# Mutating a minibinder against a bacterial aldolase-family protein

The target is a bacterial class II aldolase/adducin N-terminal domain-containing protein.

Target sequence: MAGTQKVGELRKKVALSCRMIGKLGVTRGAFGHVSARIPGTERILIKSKGPNEAALEFTREKDIITIDLTAKVLEAAKGLEAPQETAMHLAVYKARPEVMSVIHTHPDWVVVLTACEKPLLPIYAAYNPPSMRLLLEGIPLYPRSVTIINEELGEDFMRVMGRKKACLLRGHGMTTAGESVEDCTLISMNVFELARMNYLAYCVGDPRPVPAEDIEEYRRRWERRIRREGRGPGPAAEPADWRHYKKMLER

Starting binder: SEEEEEAYEVLALYVEYADALGREALIRWQFVDVANYLWGLSGDPEEAERRAEELLERAERDHRRRKS

The two are predicted to dock like this:
């Protein structure tokens, strides 16, 4: 059973993630939701919807509700409900016990690229290596532009997303899965940046992959680091980029 | 491998979608993604593309057999 103080900290992180995503324009207005698994339980924290729902960048801790894996609301401030696409978050959590956070957003760049059927290409390496690592880990596309409102659609979505950290949805948005709220937030930001850069490249002309050796140099460095340090852990300390985004919100 | 069979299953699903919807461009999207994924596993982009082509050919062949 998770302690009340630890759940309170997780609720704060979920709200912060919502605000970062909204502030950076990864999603528009109130469209999108961040969720987190409460460790050691079958309970999920998720950004709610309600009659006075504000843009995601204004999310407060009290806007985060607790649900179970059947989408039953366990704890919520008056008038707050689970979002329509709760089923998509739950499909990920049910299929992948290791996932601790799920984020779904409607980034304009993703919507346009998928609507135009323009795939993400490895058009840079040194510009942003984390987004290239994600691309080479796979970012599949769910081909339907539907709201994932039930278990059947969630299972259909998961046949495409599988074990990947990110999946795009045609004409809809993207869904990311991470081992923590911080990790999942950073995955979302890096996929957003990857989509933005691909969009701009397609606007300028016909984007071309960079030489494979340039990407392989970064991949070889990454693999050497893993062998020395183990796959792991980054644990207790906050990622530098997460600290940066927190500071951004203070301005 | 388990990873290649995962990739095959997604390509097979996309061959079905493309045929049902008349949208062959959907196959290209997923082929590119599978090629990137296999590159990430092997470190060899030419082998990854060749393997992705083999998986797509298998998916297309299996789909034709189900239709006939």
């Amino acid at each position: 059973m998770a302690g009340t103080q630890k759940v309170g900290e997780l609720r704060k992180k979920v709200a912060l993630s919502c605000r970062m995503i909204g502030k950076l324009g990864v999603t528009r207005g109130a469209f999108g939701h961040v969720s987190a698994r409460i460790p050691g339980t079958e309970r999920i924290l998720i950004k709610s919807k309600g009659p006075n729902e504000a843009a995601l960048e204004f999310t407060r801790e009290k806007d985060i509700i607790t649900i179970d894996l059947t989408a039953k609301v366990l704890e919520a401030a008056k008038g707050l409900e689970a979002p329509q696409e709760t089923a998509m978050h739950l499909a990920v959590y049910k299929a992948r016990p290791e996932v601790m956070s799920v984020i779904h957003t409607h980034p304009d760049w993703v919507v346009v690229l998928t609507a135009c059927e323009k795939p993400l290409l490895p058009i840079y390496a040194a510009y942003n290596p984390p987004s290239m690592r994600l691309l080479l880990e796979g970012i599949p596309l769910y081909p339907r532009s539907v709201t994932i409102i039930n278990e059947e659609l969630g299972e259909d979505f998961m046949r495409v997303m599988g074990r990947k950290k990110a999946c795009l949805l045609r004409g809809h948005g993207m869904t990311t899965a991470g081992e923590s709220v911080e990790d999942c937030t950073l995955i979302s930001m890096n996929v957003f940046e990857l989509a933005r850069m691909n969009y701009l490249a397609y606007c300028v002309g016909d984007p071309r992959p960079v030489p494979a050796e340039d990407i392989e140099e970064y991949r070889r460095r990454w693999e050497r680091r893993i062998r020395r340090e183990g796959r792991g852990p980054g644990p207790a300390a906050e990622p530098a980029d997460w600290r940066h985004y927190k500071k951004m919100l203070e301005r | 491998s388990e990873e290649e069979e995962e990739a095959y299953e997604v390509l097979a699903l996309y061959v079905e979608y493309a045929d049902a919807l008349g949208r062959e461009a959907l196959i290209r999207w997923q082929f590119v993604d599978v090629a990137n994924y296999l590159w990430g596993l092997s470190g060899d982009p030419e082998e990854a593309e060749r393997r992705a082509e083999e998986l797509l050919e298998r998916a297309e062949r299996d789909h034709r057999r189900r239709k006939s």

All structures and binding outcomes here come from computation, not experiment.

## Mutant 1

Y14->L + Q30->D + V32->M is predicted to be very damaging. In the starting binder, Y14 on helix 1 hydrogen-bonds to the backbone of target L141, while on helix 2, Q30 grazes target P140 and V32 rests against target P119. Leucine cannot make that bond, which may matter, but the mutant has no reliable pose. The starting binder remains the best design so far.

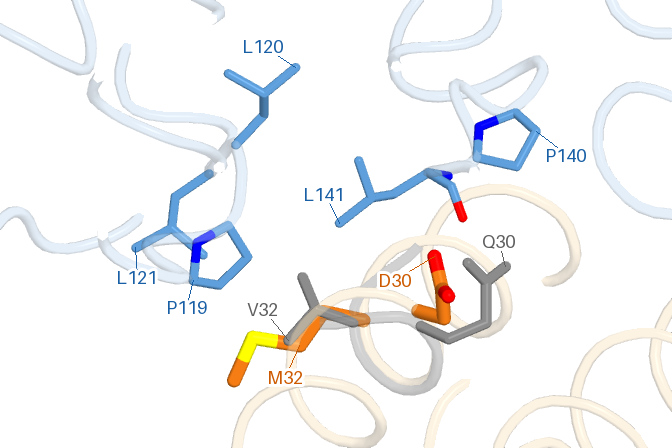
V32->M and Q30->D overlaid on the earlier pose near target P119 and P140, with old side chains gray, new ones orange and target residues blue. Dashes in these pictures mark polar contacts in a single prediction; the text follows the consensus of the predictions, so the two can differ.

## Mutant 2

L26->F + Q30->V + N36->T comes out far behind in the prediction. On helix 2, L26 originally meets target E117 and R170, and N36 meets target L135. The new contacts are uncertain, though valine and threonine both branch near the backbone and may weaken the helix.

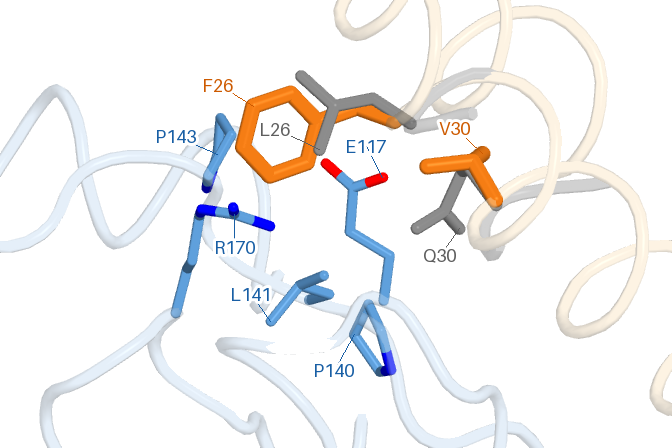
L26->F and Q30->V near target E117, P140 and R170.

## Mutant 3

D33->M + N36->F + G40->N is computed to be unfavorable. On helix 2, D33 hydrogen-bonds to the backbone of target I139, and the backbone of G40 bonds to target R219. Methionine would probably forfeit the first bond, although the mutant cannot be placed with confidence.

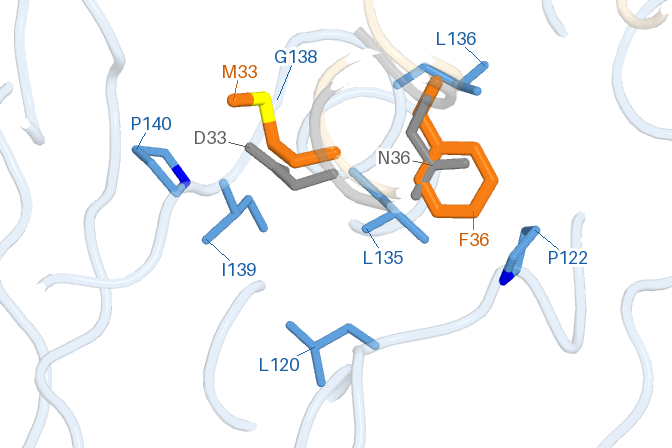
D33->M and N36->F near target L135 and I139.

## Mutant 4

For R23->E + R28->L + D33->M, the predicted effect is strongly negative. The binder's loop residue R23 forms a salt bridge with target E117, so reversing its charge could turn attraction into repulsion. D33 is also lost, and no dependable pose distinguishes these explanations.

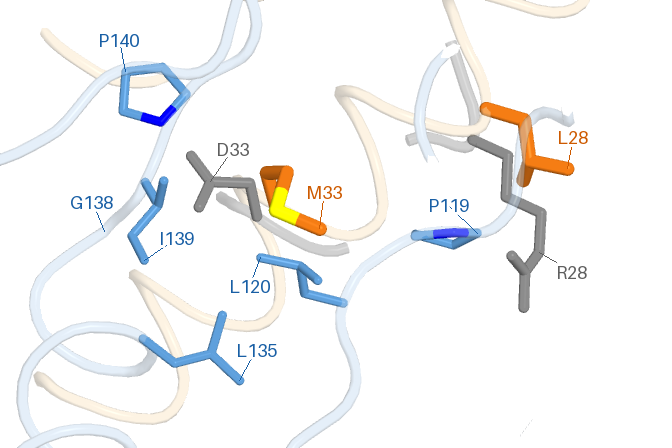
D33->M and R28->L near target P119 and I139.

## Mutant 5

D33->S + W39->Y + G40->A is much less likely to bind, by the model. Late in helix 2, W39 lies against target P122, L136, A212 and I215 and hydrogen-bonds to E216. Tyrosine may cover this mostly nonpolar patch less well, but the new arrangement is unresolved.

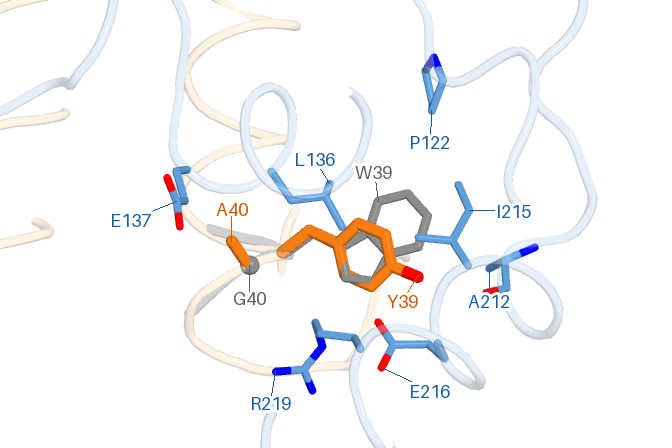
W39->Y and G40->A overlaid on the earlier pose near target L136, E216 and R219.

## Mutant 6

Y14->N + A25->V + D33->P is computed to be highly unfavorable. Binder Y14 and D33 both bonded to the target backbone, and without them no convincing pose emerges. Proline, lacking a backbone amide hydrogen, may also disrupt helix 2.

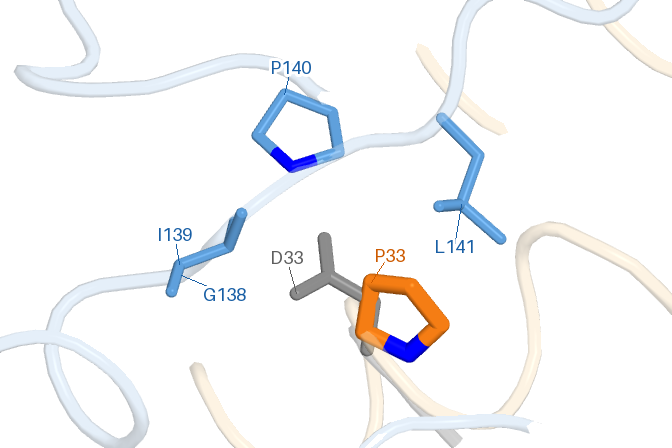
D33->P near target G138, I139 and P140.

## Mutant 7

Y17->V + R28->L comes out behind in the prediction. Y17 on helix 1 leans on target P143, while R28 on helix 2 only brushes target P119. With the mutant's placement uncertain, these contacts do not identify the cause.

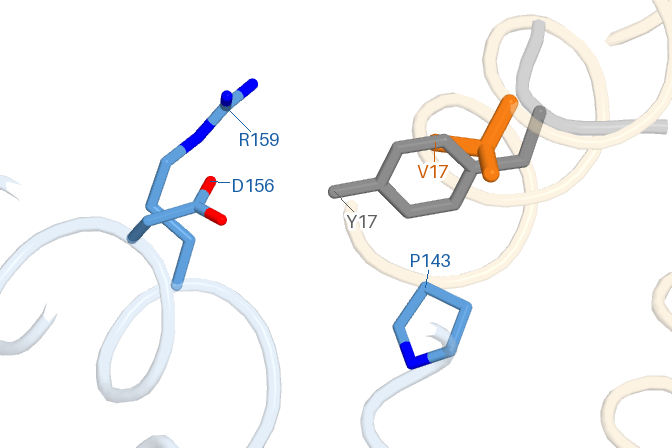
Y17->V near target P143, D156 and R159.

## Mutant 8

The predicted effect of Y14->L + Q30->I is sharply negative. Both mutations put purely nonpolar side chains where the binder faced the backbone of target L141. That backbone may need a polar partner, though there is no trustworthy pose to check.

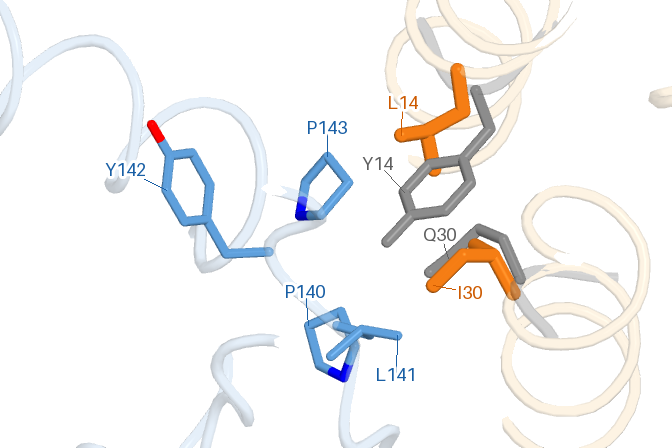
Y14->L and Q30->I overlaid on the earlier pose near target P140, L141 and P143.

## Mutant 9

Y17->A + W29->Y is predicted to be advantageous. On helix 2, the smaller Y29 keeps contact with target E117, K118, P119 and L141 but gives up L113, T114 and L168. Binder A17 loses steady contact with target P143, and binder E2 gains a salt bridge to target R163.

Reduced packing does not readily explain the gain, and neither mutation is tested alone. Both carry forward in the best design so far.

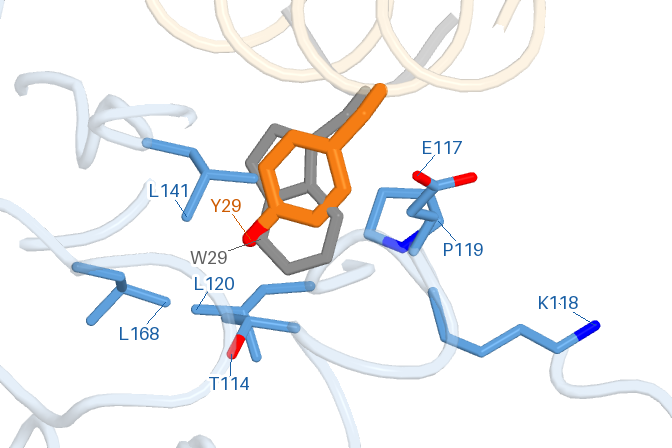
W29->Y among target E117, K118, P119 and L141.

## Mutant 10

E6->L + Y29->R + D33->I is far less likely to bind, by the model. It removes the helix 1 charge that paired with target R163, the ring beside target P119, and the aspartate bonded to target I139. Any of these losses could contribute, and the replacements' contacts are unknown.

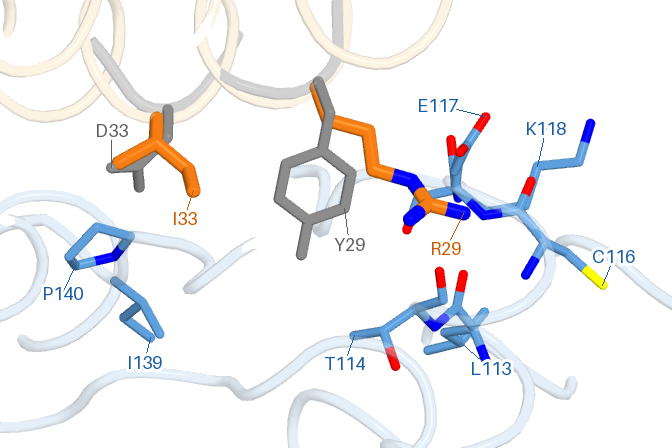
Y29->R and D33->I overlaid on the earlier pose near target E117, K118 and I139.

## Mutant 11

Y14->H + A25->S + R28->E comes out far ahead in the prediction. Binder H14 keeps the hydrogen bond to the backbone of target L141 while shedding tyrosine's packing. On helix 2, where A25 only skimmed target E117, S25 presses against it and adds a hydrogen bond. Binder E28, like the arginine before it, has no stable partner on the target.

Binder V10 and A17 now reach target V160 and P143, respectively, although binder L26 loses target R170 and binder W39 loses target P122. The smaller ring may let helix 1 settle closer, and the new bond may help. All three mutations are kept.

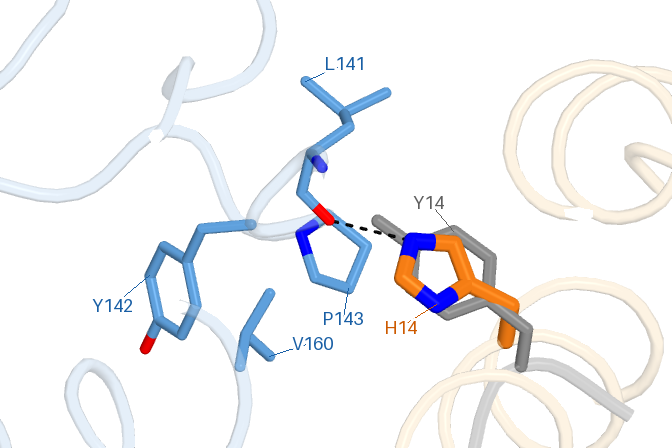
Y14->H near target L141, P143 and V160.

## Mutant 12

R23->N + D33->Y + G43->R is predicted to be severely damaging. Binder N23 reduces the salt bridge with target E117 to a hydrogen bond. Binder Y33 gains packing against target P140 and K164 but loses the bond to I139.

In a binder loop, R43 forms salt bridges with target E216 and E223 while approaching the like-charged R219. The added contacts apparently fail to offset these costs, and the mutant is dropped.

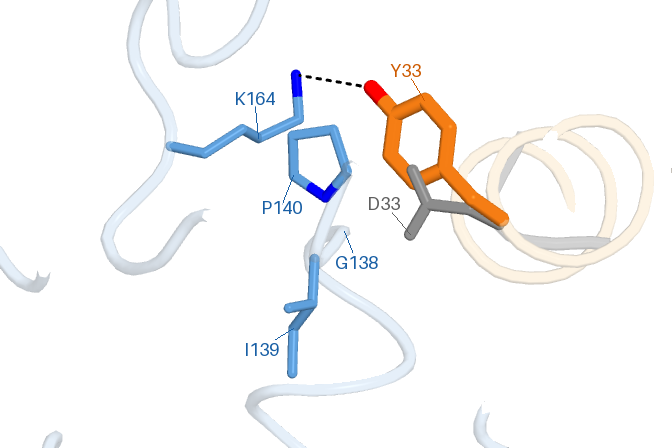
D33->Y near target I139, P140 and K164.

## Mutant 13

L21->H + V32->I + D33->F is computed to be strongly unfavorable. L21 on helix 1 hardly reached target R170, whereas binder V32 and D33 engaged target P119 and I139. Phenylalanine cannot replace aspartate's hydrogen bond, a plausible cost, though the new pose is unreliable.

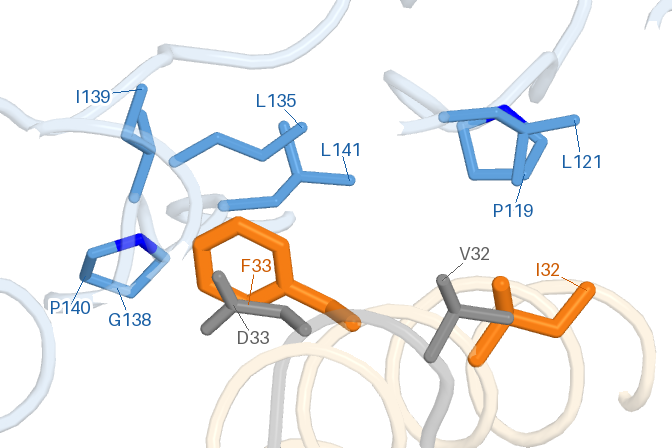
D33->F and V32->I near target P119 and I139.

## Mutant 14

With E6->P + S25->Q, the predicted effect is heavily negative. Binder E6 held target R163 by a salt bridge and a bond to its backbone, and binder S25 bonded to target E117. No clear pose results, but proline may distort helix 1 and glutamine may be too long for serine's place.

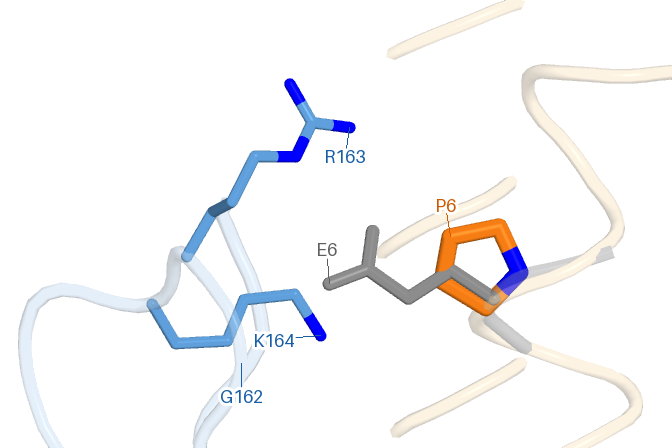
E6->P overlaid on the earlier pose near target G162, R163 and K164.

## Mutant 15

E6->D + D33->L + N36->Y comes out far behind in the prediction. The acid facing target R163 shortens, the partner of target I139 becomes nonpolar, and a bulky ring replaces the asparagine beside target L135. Without a credible pose, the cause remains open.

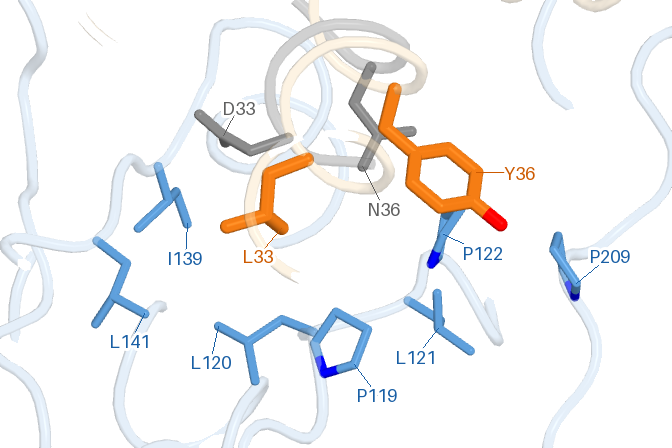
D33->L and N36->Y near target L120, P122 and I139.

## Mutant 16

By the model, E6->D + Y37->L + G43->V is much less likely to bind. Binder D6 keeps the salt bridge to target R163 but loses the bond to its backbone. L37 on helix 2 no longer reaches target K164, and binder V43 settles against target E216.

Binder W39 trades target L136 and its bond to E216 for target P122 and P209. This rearrangement may be costly, despite a new bond from binder N36 to the backbone of target L120.

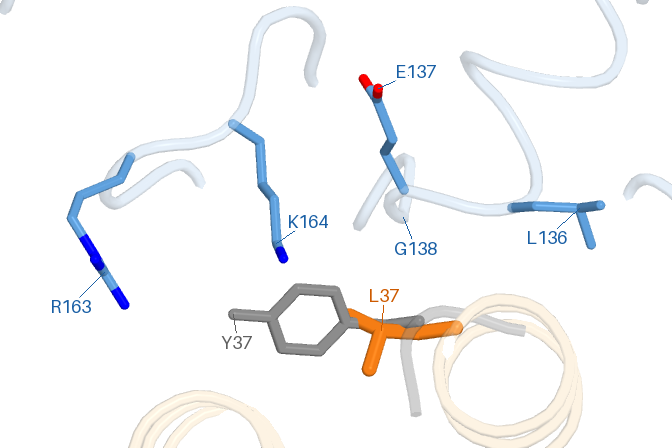
Y37->L near target E137, G138 and K164.

## Mutant 17

H14->Y + R23->N is computed to be very unfavorable. The restored tyrosine lies against target L141 and P143 again, but binder V10 loses target V160, and binder A17 and L26 lose target P143. This fits the idea that the larger ring holds helix 1 away. However, binder N23 also gives up the salt bridge to target E117, so either mutation could be responsible.

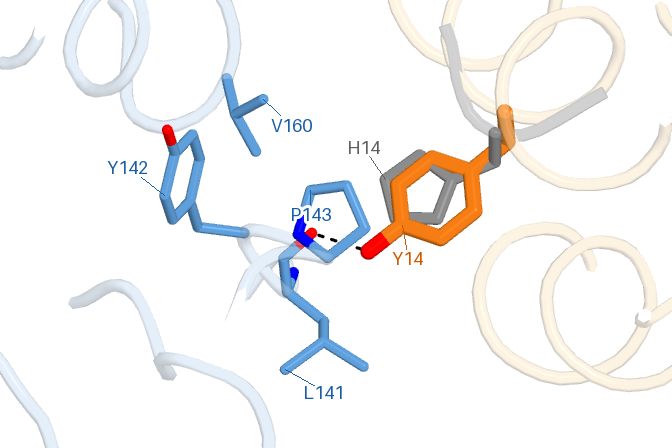
H14->Y near target L141, P143 and V160.

## Mutant 18

For L13->I + E53->A + E60->K, the predicted effect is positive. On helix 1, L13 touched only target R159, while I13 also reaches P143 and V160. Binder L26 shifts from target P143 to R170.

Isoleucine's shape may suit this patch better. The two helix 3 positions make no steady target contact before or after, but could act indirectly. All three mutations are kept.

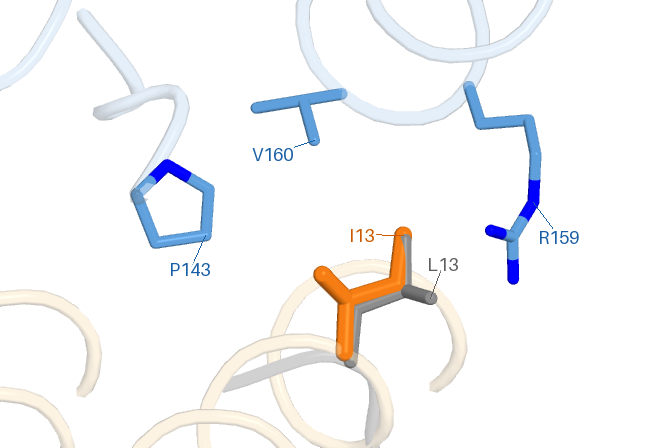
L13->I near target P143, R159 and V160.

## What this target wants from a binder

The best design overall combines mutants 9, 11 and 18 and comes out far ahead of the start in the prediction, with a confidently modelled interface.

Final binder: SEEEEEAYEVLAIHVEAADALGRESLIEYQFVDVANYLWGLSGDPEEAERRAAELLERAKRDHRRRKS

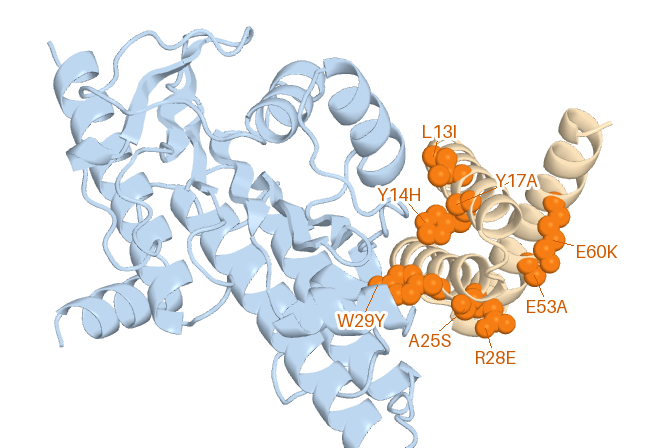
The final complex, with the target pale blue, the binder pale orange and side chains that differ from the start as orange spheres.

The predictions favor polar partners for the target's loop backbone: binder H14 and Q30 for target L141, D33 for target I139, and E6 for target R163. Beside target E117, they favor a positive charge at binder position 23 and a small hydrogen-bond donor at 25.

For packing, they favor compact nonpolar side chains at binder positions 10, 13 and 17, facing target P143 and V160, with L26, V32 and N36 retained along helix 2. Aromatic rings complete the interface: Y29 by target P119, Y37 by target E137 and K164, and W39 by target L136 and I215.

The predictions argue against replacing binder D33, removing the charge of R23, shortening E6, making positions 14 or 30 nonpolar, or putting proline into the contacting helices. Every mutant carries several mutations, so each of these preferences remains an inference.